The starting design is a nanobody against an Rrf2 family transcriptional regulator from Bacillales. Every structure and binding effect described here is computed, and none is an experimental measurement.

Target sequence: MINTRLAIGIHILAFVECVPEKDSINSEIVSESIGTNAVVVRRMSSALKKAGLLKSVSIKKGLMLAKKPENITLYEILKAVDPSNELFIAHQKVNPQCTYGQSIVKVIENEFRLLQFELEENLKKKTLHDIMKKVVNN

Starting nanobody: EVQLVESGGGLVQPGGSLRLSCAASGFQFIFNFMSWVRQAPGKGLEWIGRIGLFGRTKYNPSLQSLVTISRDNSKNTLYLQMNSLRAEDTATYYCARHRLSNKTMDYWGQGTTVTVSS

Predicted complex (target, then binder):
């Protein structure tokens, strides 16, 4: 399903890396920069921390990357913030006694699985560093 | 050495518009929050607003309908667009680098003066 979780995850990590004052970064400052509410930022930040991509500077204060931007793939960000991500989902209300309908659904499901695999392999080739280079060159 | 140089001030008639510029050098402009602040004659400093790294802005609620802050990172330049100017907007306008750690400005320009008068 199309959603904004990957974009928000990328935006959080990029903001945290760019801002020099790591010990002053909190969910309110991040939400201001990103344009989403602080609850969403806290939820995504927690997921990013659990995935080892983000950490606090000190106890309950500040944010910094847990890994260098060159070592953070877009795939890792996706799996942290949207672990059940599937772009296409086949319909499942096919008459079980319709052999042709069952065959079409299986073919569709296989094609969607292949597209998802290709998407994820492409995301593994892209890093947060790649995104941030484009931001600096803007 | 950090330098901030404002320009574009001058005399403008009530109801008019004006765009101020602030040329920045000596630091990585694109990685810093920037603010505009003004000081009317005989008054204290009044914060106008700030702009973050990615271009989103936060304004003083009393001014937000009258002003727009923007930045051009390729030119290391901060802008303040002001519309529907009134005599009370007469002030010296400063750009400043905005620190997050204590919510203060650590480097200031010399200011540019805007006079709104018939």
């Amino acid at each position: 399903m199309i959603n904004t979780r990957l974009a928000i995850g990328i935006h959080i990590l990029a903001f945290v890396e760019c801002v020099p004052e790591k010990d002053s970064i909190n969910s309110e400052i991040v939400s201001e920069s990103i344009g989403t509410n602080a609850v969403v930022v806290r939820r995504m930040s927690s997921a990013l921390k659990k995935a080892g991509l983000l950490k606090s500077v000190s106890i309950k204060k500040g944010l910094m990357l847990a890994k260098k931007p060159e070592n953070i793939t877009l795939y890792e960000i996706l799996k942290a913030v949207d672990p059940s991500n599937e772009l296409f989902i086949a319909h499942q209300k096919v008459n079980p006694q319709c052999t042709y309908g069952q065959s079409i659904v299986k073919v569709i499901e296989n094609e969607f699985r292949l597209l998802q695999f290709e998407l994820e392999e492409n995301l593994k080739k892209k890093t947060l560093h790649d995104i941030m280079k484009k931001v600096v060159n803007n | 050495e950090v330098q901030l140089v404002e320009s574009g001030g001058g005399l403008v008639q009530p109801g008019g518009s004006l765009r101020l510029s602030c040329a920045a050098s000596g630091f990585q402009f694109i990685f810093n929050f920037m603010s505009w602040v003004r000081q009317a004659p005989g008054k204290g400093l009044e914060w106008i607003g700030r702009i973050g790294l990615f271009g989103r802005t936060k304004y003083n609620p009393s001014l937000q309908s009258l002003v727009t802050i923007s930045r051009d990172n390729s030119k290391n330049t901060l802008y303040l667009q002001m519309n529907s100017l009134r005599a009370e907007d007469t002030a010296t306008y400063y750009c400043a680098r905005h620190r997050l750690s204590n919510k203060t400005m650590d480097y200031w320009g010399q200011g540019t003066t805007v006079t709104v008068s018939s």

Numbering is sequential along each chain, not by an antibody scheme. In the binder's CDR1 loop, I30, F31 and F33 cover a hydrophobic patch formed by target F15, C18 and V136. In CDR2, L53 rests on target C18 and V19, and F54 on target H11, A14 and F15, while R50, R56 and K58 gather around target E32. CDR3 meets target E21 through R99, L100 and S101.

Each trial is compared with the reference, the best design so far.

## Trial 1: Position 32

What does N to W at position 32 do?

Prediction: Predicted affinity increases. Binder N32 has no lasting contact, whereas W32 lies against target P20. Aromatic rings pack well on proline, which probably outweighs the loss of binder L100's packing on target E21. This variant becomes the reference.

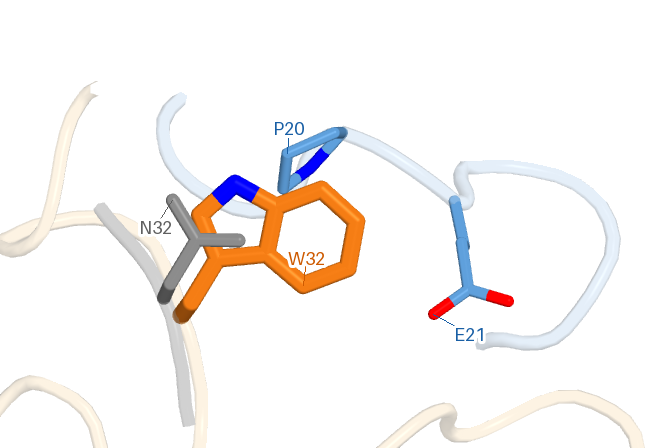
N to W at position 32 beside target P20 and E21, with the old side chain gray, the new one orange and target residues blue. Each close-up shows one of several predicted models, with close polar atoms joined by dashes; only those that persist from model to model count as bonds in the text.

## Trial 2: Position 98

What follows from H to F at position 98?

Prediction: Predicted affinity is essentially unchanged. Neither side chain at this CDR3 position keeps in contact with the target, which may explain why. The reference stays.

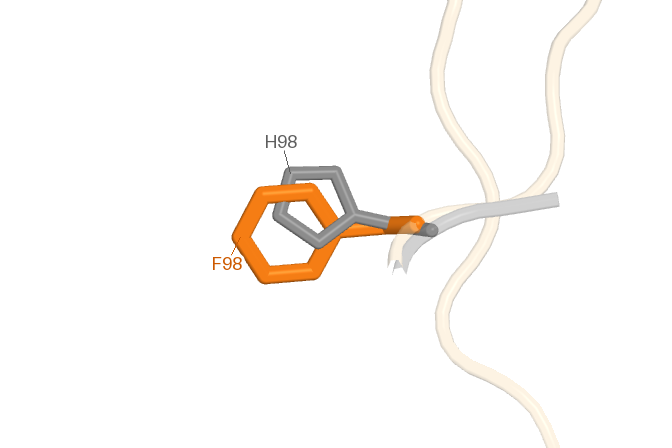
H to F at position 98, with no target residue near enough to draw.

## Trial 3: Position 52

How does G to D at position 52 fare?

Prediction: Predicted affinity decreases sharply. Binder G52 has no stable contact to lose, yet the variant cannot be placed reliably on the target. The contacts do not explain why aspartate fares poorly in this background.

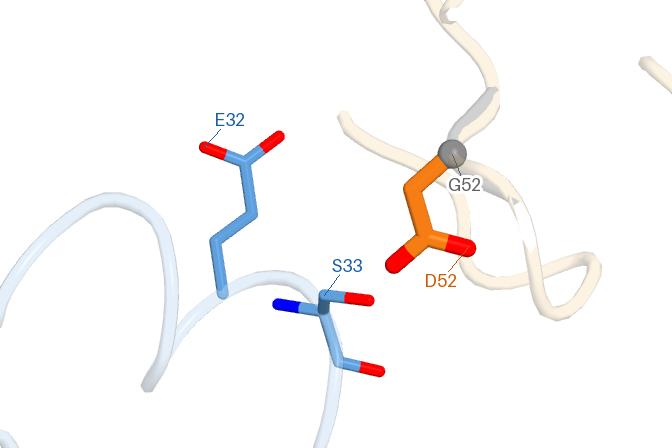
G to D at position 52, overlaid on the reference pose near target E32 and S33.

## Trial 4: Positions 32, 33 and 56

What about W to N at position 32, F to V at position 33 and R to K at position 56?

Prediction: There is a large decrease in predicted affinity, with no dependable binding arrangement. In the reference, binder W32 and F33 cover target P20 and F15, and R56 hydrogen-bonds to the backbone of target E32. Removing both aromatic rings may be costly, but the effects cannot be separated.

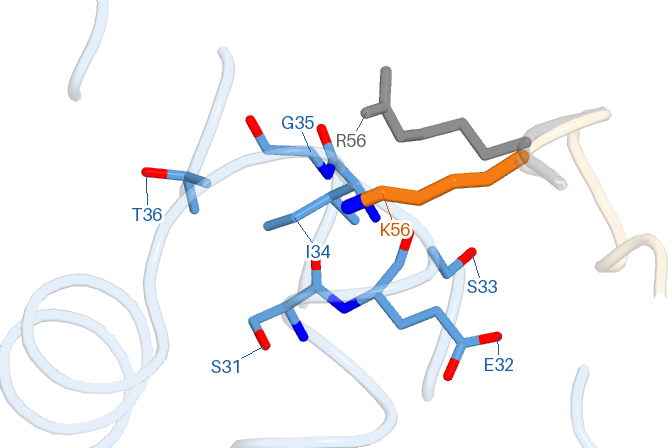
R to K at position 56, overlaid on the reference pose beside target S31 through T36.

## Trial 5: Positions 52, 56 and 98

What happens with G to D at position 52, R to K at position 56 and H to F at position 98?

Prediction: Predicted affinity increases greatly, and all three mutations enter the reference. Binder D52 now touches and hydrogen-bonds to target S33. K56 also rests on S33, giving up arginine's contacts with target E32, I34 and G35, while F98 still has no steady partner. Elsewhere, binder K58 gains a salt bridge to target E32, F54 reaches target V135, and R99 packs against target E21.

Aspartate alone is harmful and phenylalanine alone is neutral, so context matters. Perhaps the smaller lysine lets D52 settle against the target, though no trial isolates that substitution.

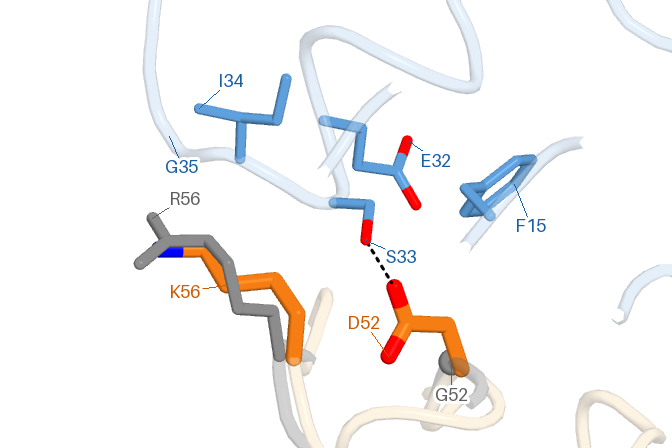
R to K at position 56 and G to D at position 52, near target F15 and E32 through G35.

## Trial 6: Position 56

What is the effect of K to N at position 56?

Prediction: Predicted affinity decreases steeply. Binder N56 stays against target S33 and adds a hydrogen bond to its backbone, but binder K58 loses its packing on target E32. Positive charge near that glutamate may be worth more than the added bond, and K56 stays.

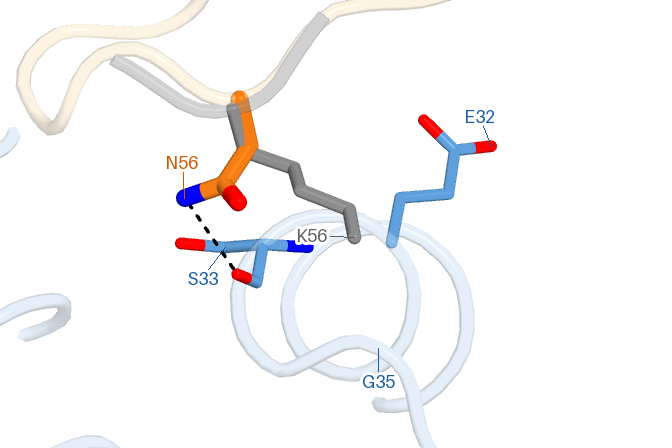
K to N at position 56, with target E32, S33 and G35.

## Trial 7: Positions 31, 99 and 100

What comes of F to W at position 31, R to I at position 99 and L to I at position 100?

Prediction: A large decrease in predicted affinity follows, and the binder's placement becomes uncertain. In the reference, F31 fits against target C18, P20 and V136, R99 pairs with target E21, and L100 touches target I29. Losing the salt bridge or crowding the F31 site could be responsible.

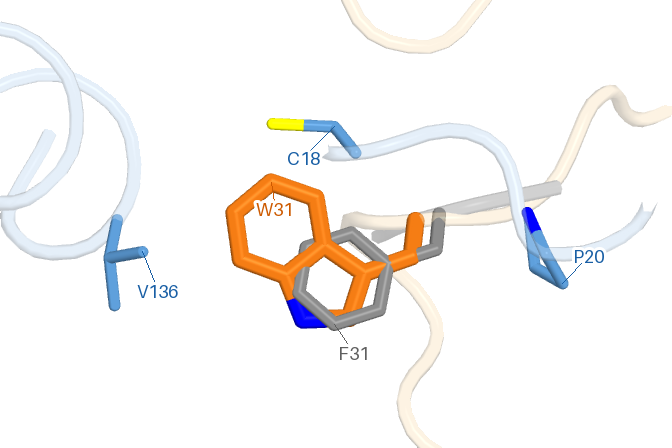
F to W at position 31, with target C18, P20 and V136.

## Trial 8: Positions 52, 54 and 99

How do D to T at position 52, F to Y at position 54 and R to H at position 99 fare?

Prediction: Together they decrease predicted affinity greatly, leaving no trustworthy pose. They alter the partner of target S33, add a hydroxyl to the ring lying on target H11, A14, F15 and V135, and remove the arginine paired with target E21. Any of these could contribute.

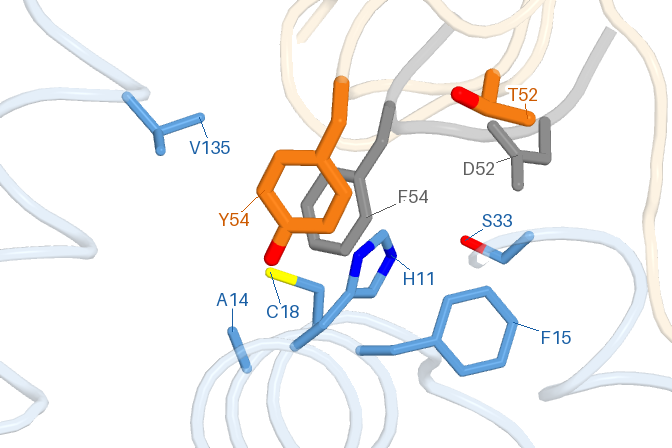
F to Y at position 54 and D to T at position 52, near target H11, A14, F15, S33 and V135.

## Trial 9: Positions 54 and 99

What about F to H at position 54 with R to Y at position 99?

Prediction: Predicted affinity decreases sharply, and no clear pose emerges. Histidine is more polar than binder F54, whose site is largely hydrophobic, and tyrosine cannot replace R99's salt bridge to target E21. Either mismatch may matter.

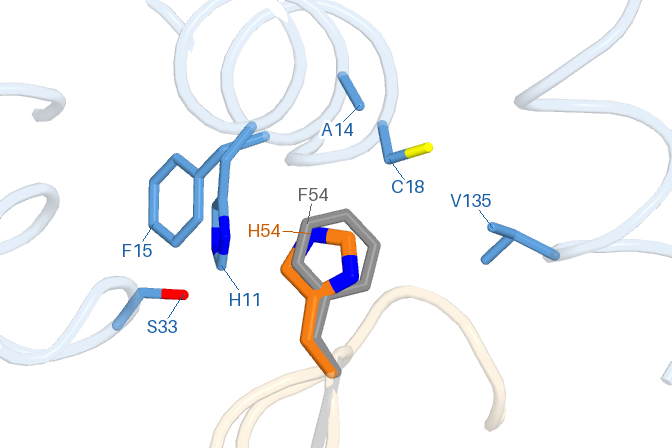
F to H at position 54, overlaid on the reference pose near target H11, A14, F15 and V135.

## Trial 10: Positions 58 and 101

What do K to H at position 58 and S to T at position 101 do?

Prediction: The pair brings a large decrease in predicted affinity. Binder H58 only grazes target E32, where lysine forms a salt bridge. T101 keeps serine's hydrogen bonds to target E21 and adds bonds to target S24, which apparently cannot offset the lost charge pair.

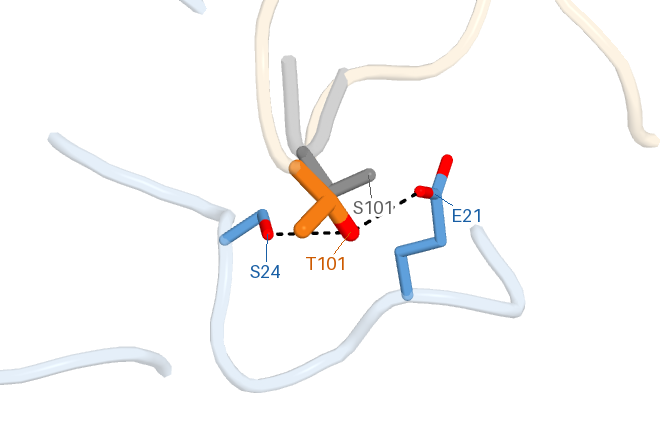
S to T at position 101, with target E21 and S24.

## Trial 11: Position 53

What happens with L to F at position 53?

Prediction: Predicted affinity decreases greatly. Binder L53 nestles among target F15, C18 and V19, while the variant has no reliable placement. Both side chains are hydrophobic, so the larger, rigid ring probably fits poorly.

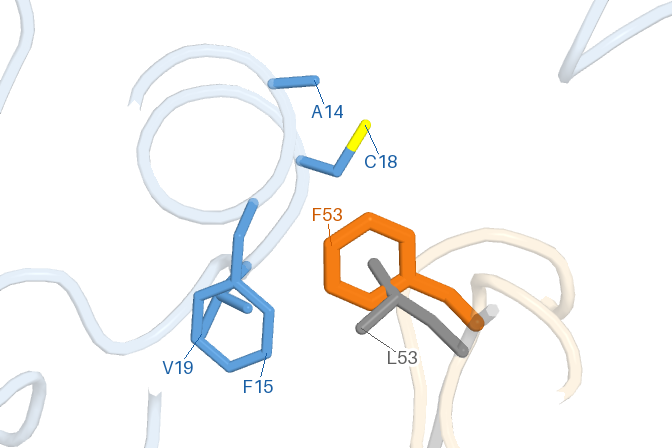
L to F at position 53, with target A14, F15, C18 and V19.

## Trial 12: Positions 53 and 58

What if L to F at position 53 accompanies K to Y at position 58?

Prediction: Again predicted affinity decreases steeply, and the pose is unresolved. The possible crowding near target F15, C18 and V19 remains, and tyrosine also removes the charge that pairs with target E32.

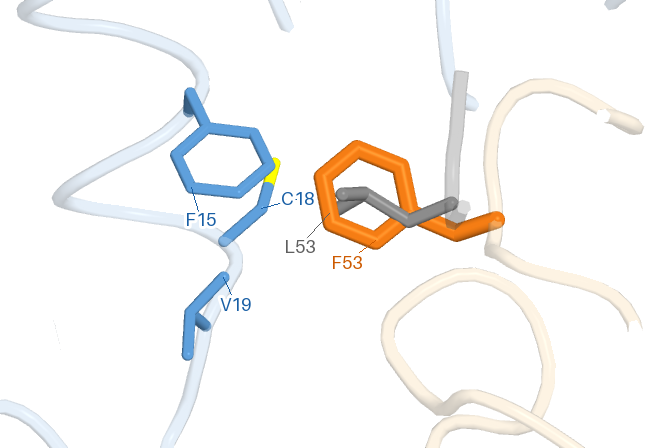
L to F at position 53, with target F15, C18 and V19.

## Trial 13: Positions 30, 33 and 52

What follows from I to L at position 30, F to I at position 33 and D to S at position 52?

Prediction: Predicted affinity shows a large decrease. Binder L30 still touches target V136, S52 hydrogen-bonds to the backbone of target S33, and K56 gains contact with target G35. However, binder I33 loses phenylalanine's packing on target F15 and I29 and merely brushes target S33. That loss is a plausible cause, though not an isolated one.

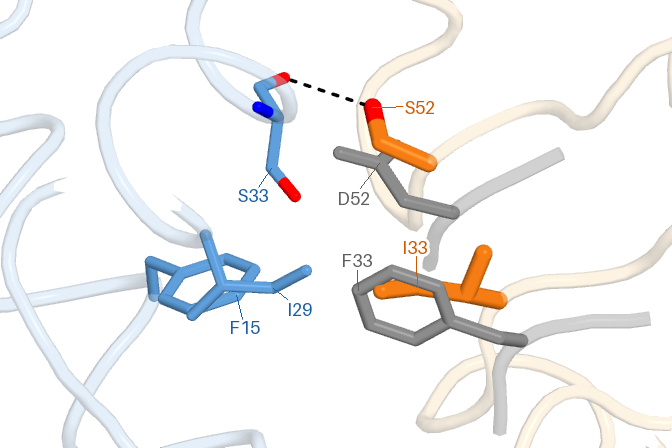
D to S at position 52 and F to I at position 33, with target F15, I29 and S33.

## Trial 14: Positions 100 and 103

How do L to I at position 100 and K to Y at position 103 fare?

Prediction: They increase predicted affinity, and both join the reference. Binder I100 keeps the backbone hydrogen bond to target E21 and the contact with I29, and adds packing on target E21, S24 and I25. Y103 skims target I29, where lysine has no lasting contact. The broader packing suggests isoleucine's shape suits this site, but neither mutation is tested alone.

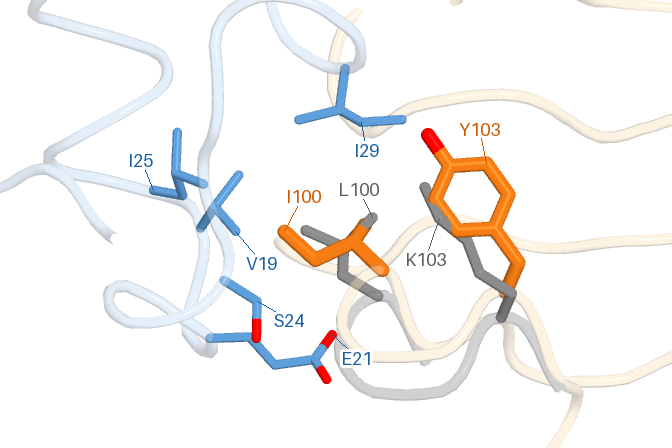
L to I at position 100 and K to Y at position 103, near target E21, S24, I25 and I29.

## Trial 15: Positions 31 and 100

What comes of F to W at position 31 with I to E at position 100?

Prediction: Predicted affinity decreases sharply, with no convincing pose. Tryptophan may be too bulky for the site on target C18, P20 and V136. Glutamate replaces hydrophobic packing with a negative charge that target E21 could repel.

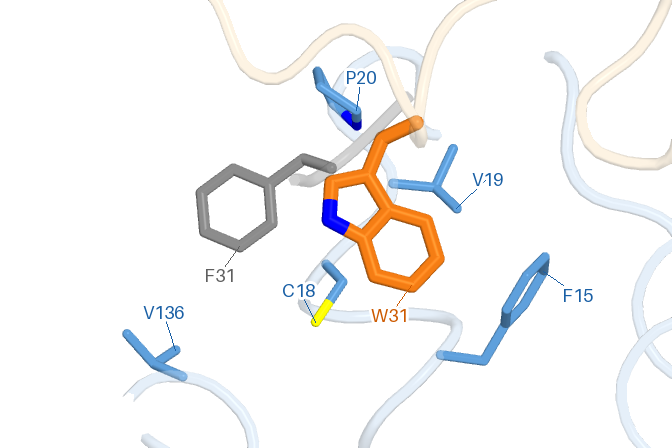
F to W at position 31, near target C18, P20 and V136.

## Trial 16: Positions 52 and 58

What do D to M at position 52 and K to N at position 58 do?

Prediction: The result is a large decrease in predicted affinity. Binder M52 lies against target E32 and S33 without aspartate's hydrogen bond, and N58 offers target E32 a hydrogen bond in place of a salt bridge. Weaker polar pairing is a likely explanation, and the reference stays.

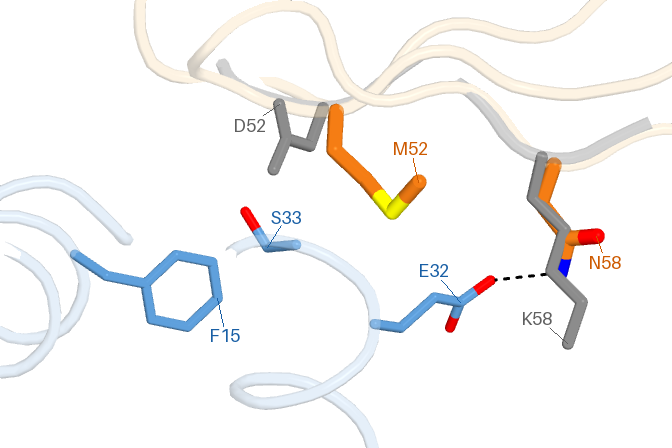
D to M at position 52 and K to N at position 58, with target F15, E32 and S33.

## The best design and its interface

The trial 14 variant is best overall, with a confidently modelled interface and far higher predicted affinity than the start. It carries W32, D52, K56, F98, I100 and Y103.

Final nanobody: EVQLVESGGGLVQPGGSLRLSCAASGFQFIFWFMSWVRQAPGKGLEWIGRIDLFGKTKYNPSLQSLVTISRDNSKNTLYLQMNSLRAEDTATYYCARFRISNYTMDYWGQGTTVTVSS

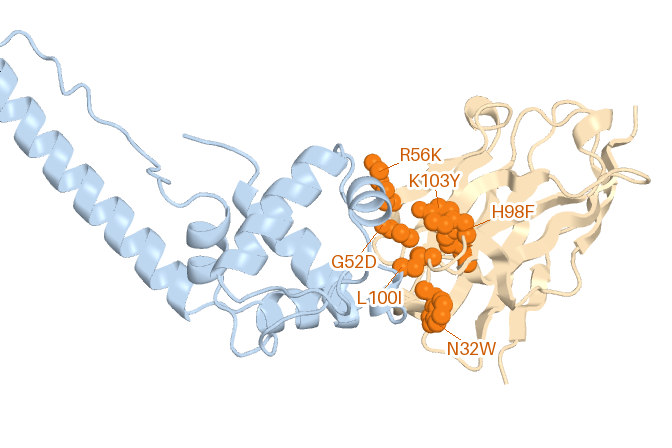
The final complex, with the target pale blue, the binder pale orange and side chains that differ from the start as orange spheres.

The predictions favor closely fitted hydrophobic side chains over the target surface around F15, C18, P20 and V136: aromatics at binder positions 31, 32, 33 and 54, leucine at 53 and an aliphatic residue at 30. They also favor positive charges facing the target's glutamates, with binder R50 and K58 at target E32 and binder R99 at target E21. Binder D52, in the company of K56 and F98, suits target S33, while I100 and S101 hold the region around target E21 through packing and hydrogen bonds.

The clearest things to avoid are phenylalanine at binder position 53, asparagine at 56 and aspartate at 52 on its own. Combined mutations also argue, less directly, against enlarging F31, shrinking F33, making positions 54 or 100 more polar, and removing the charge at 58 or 99.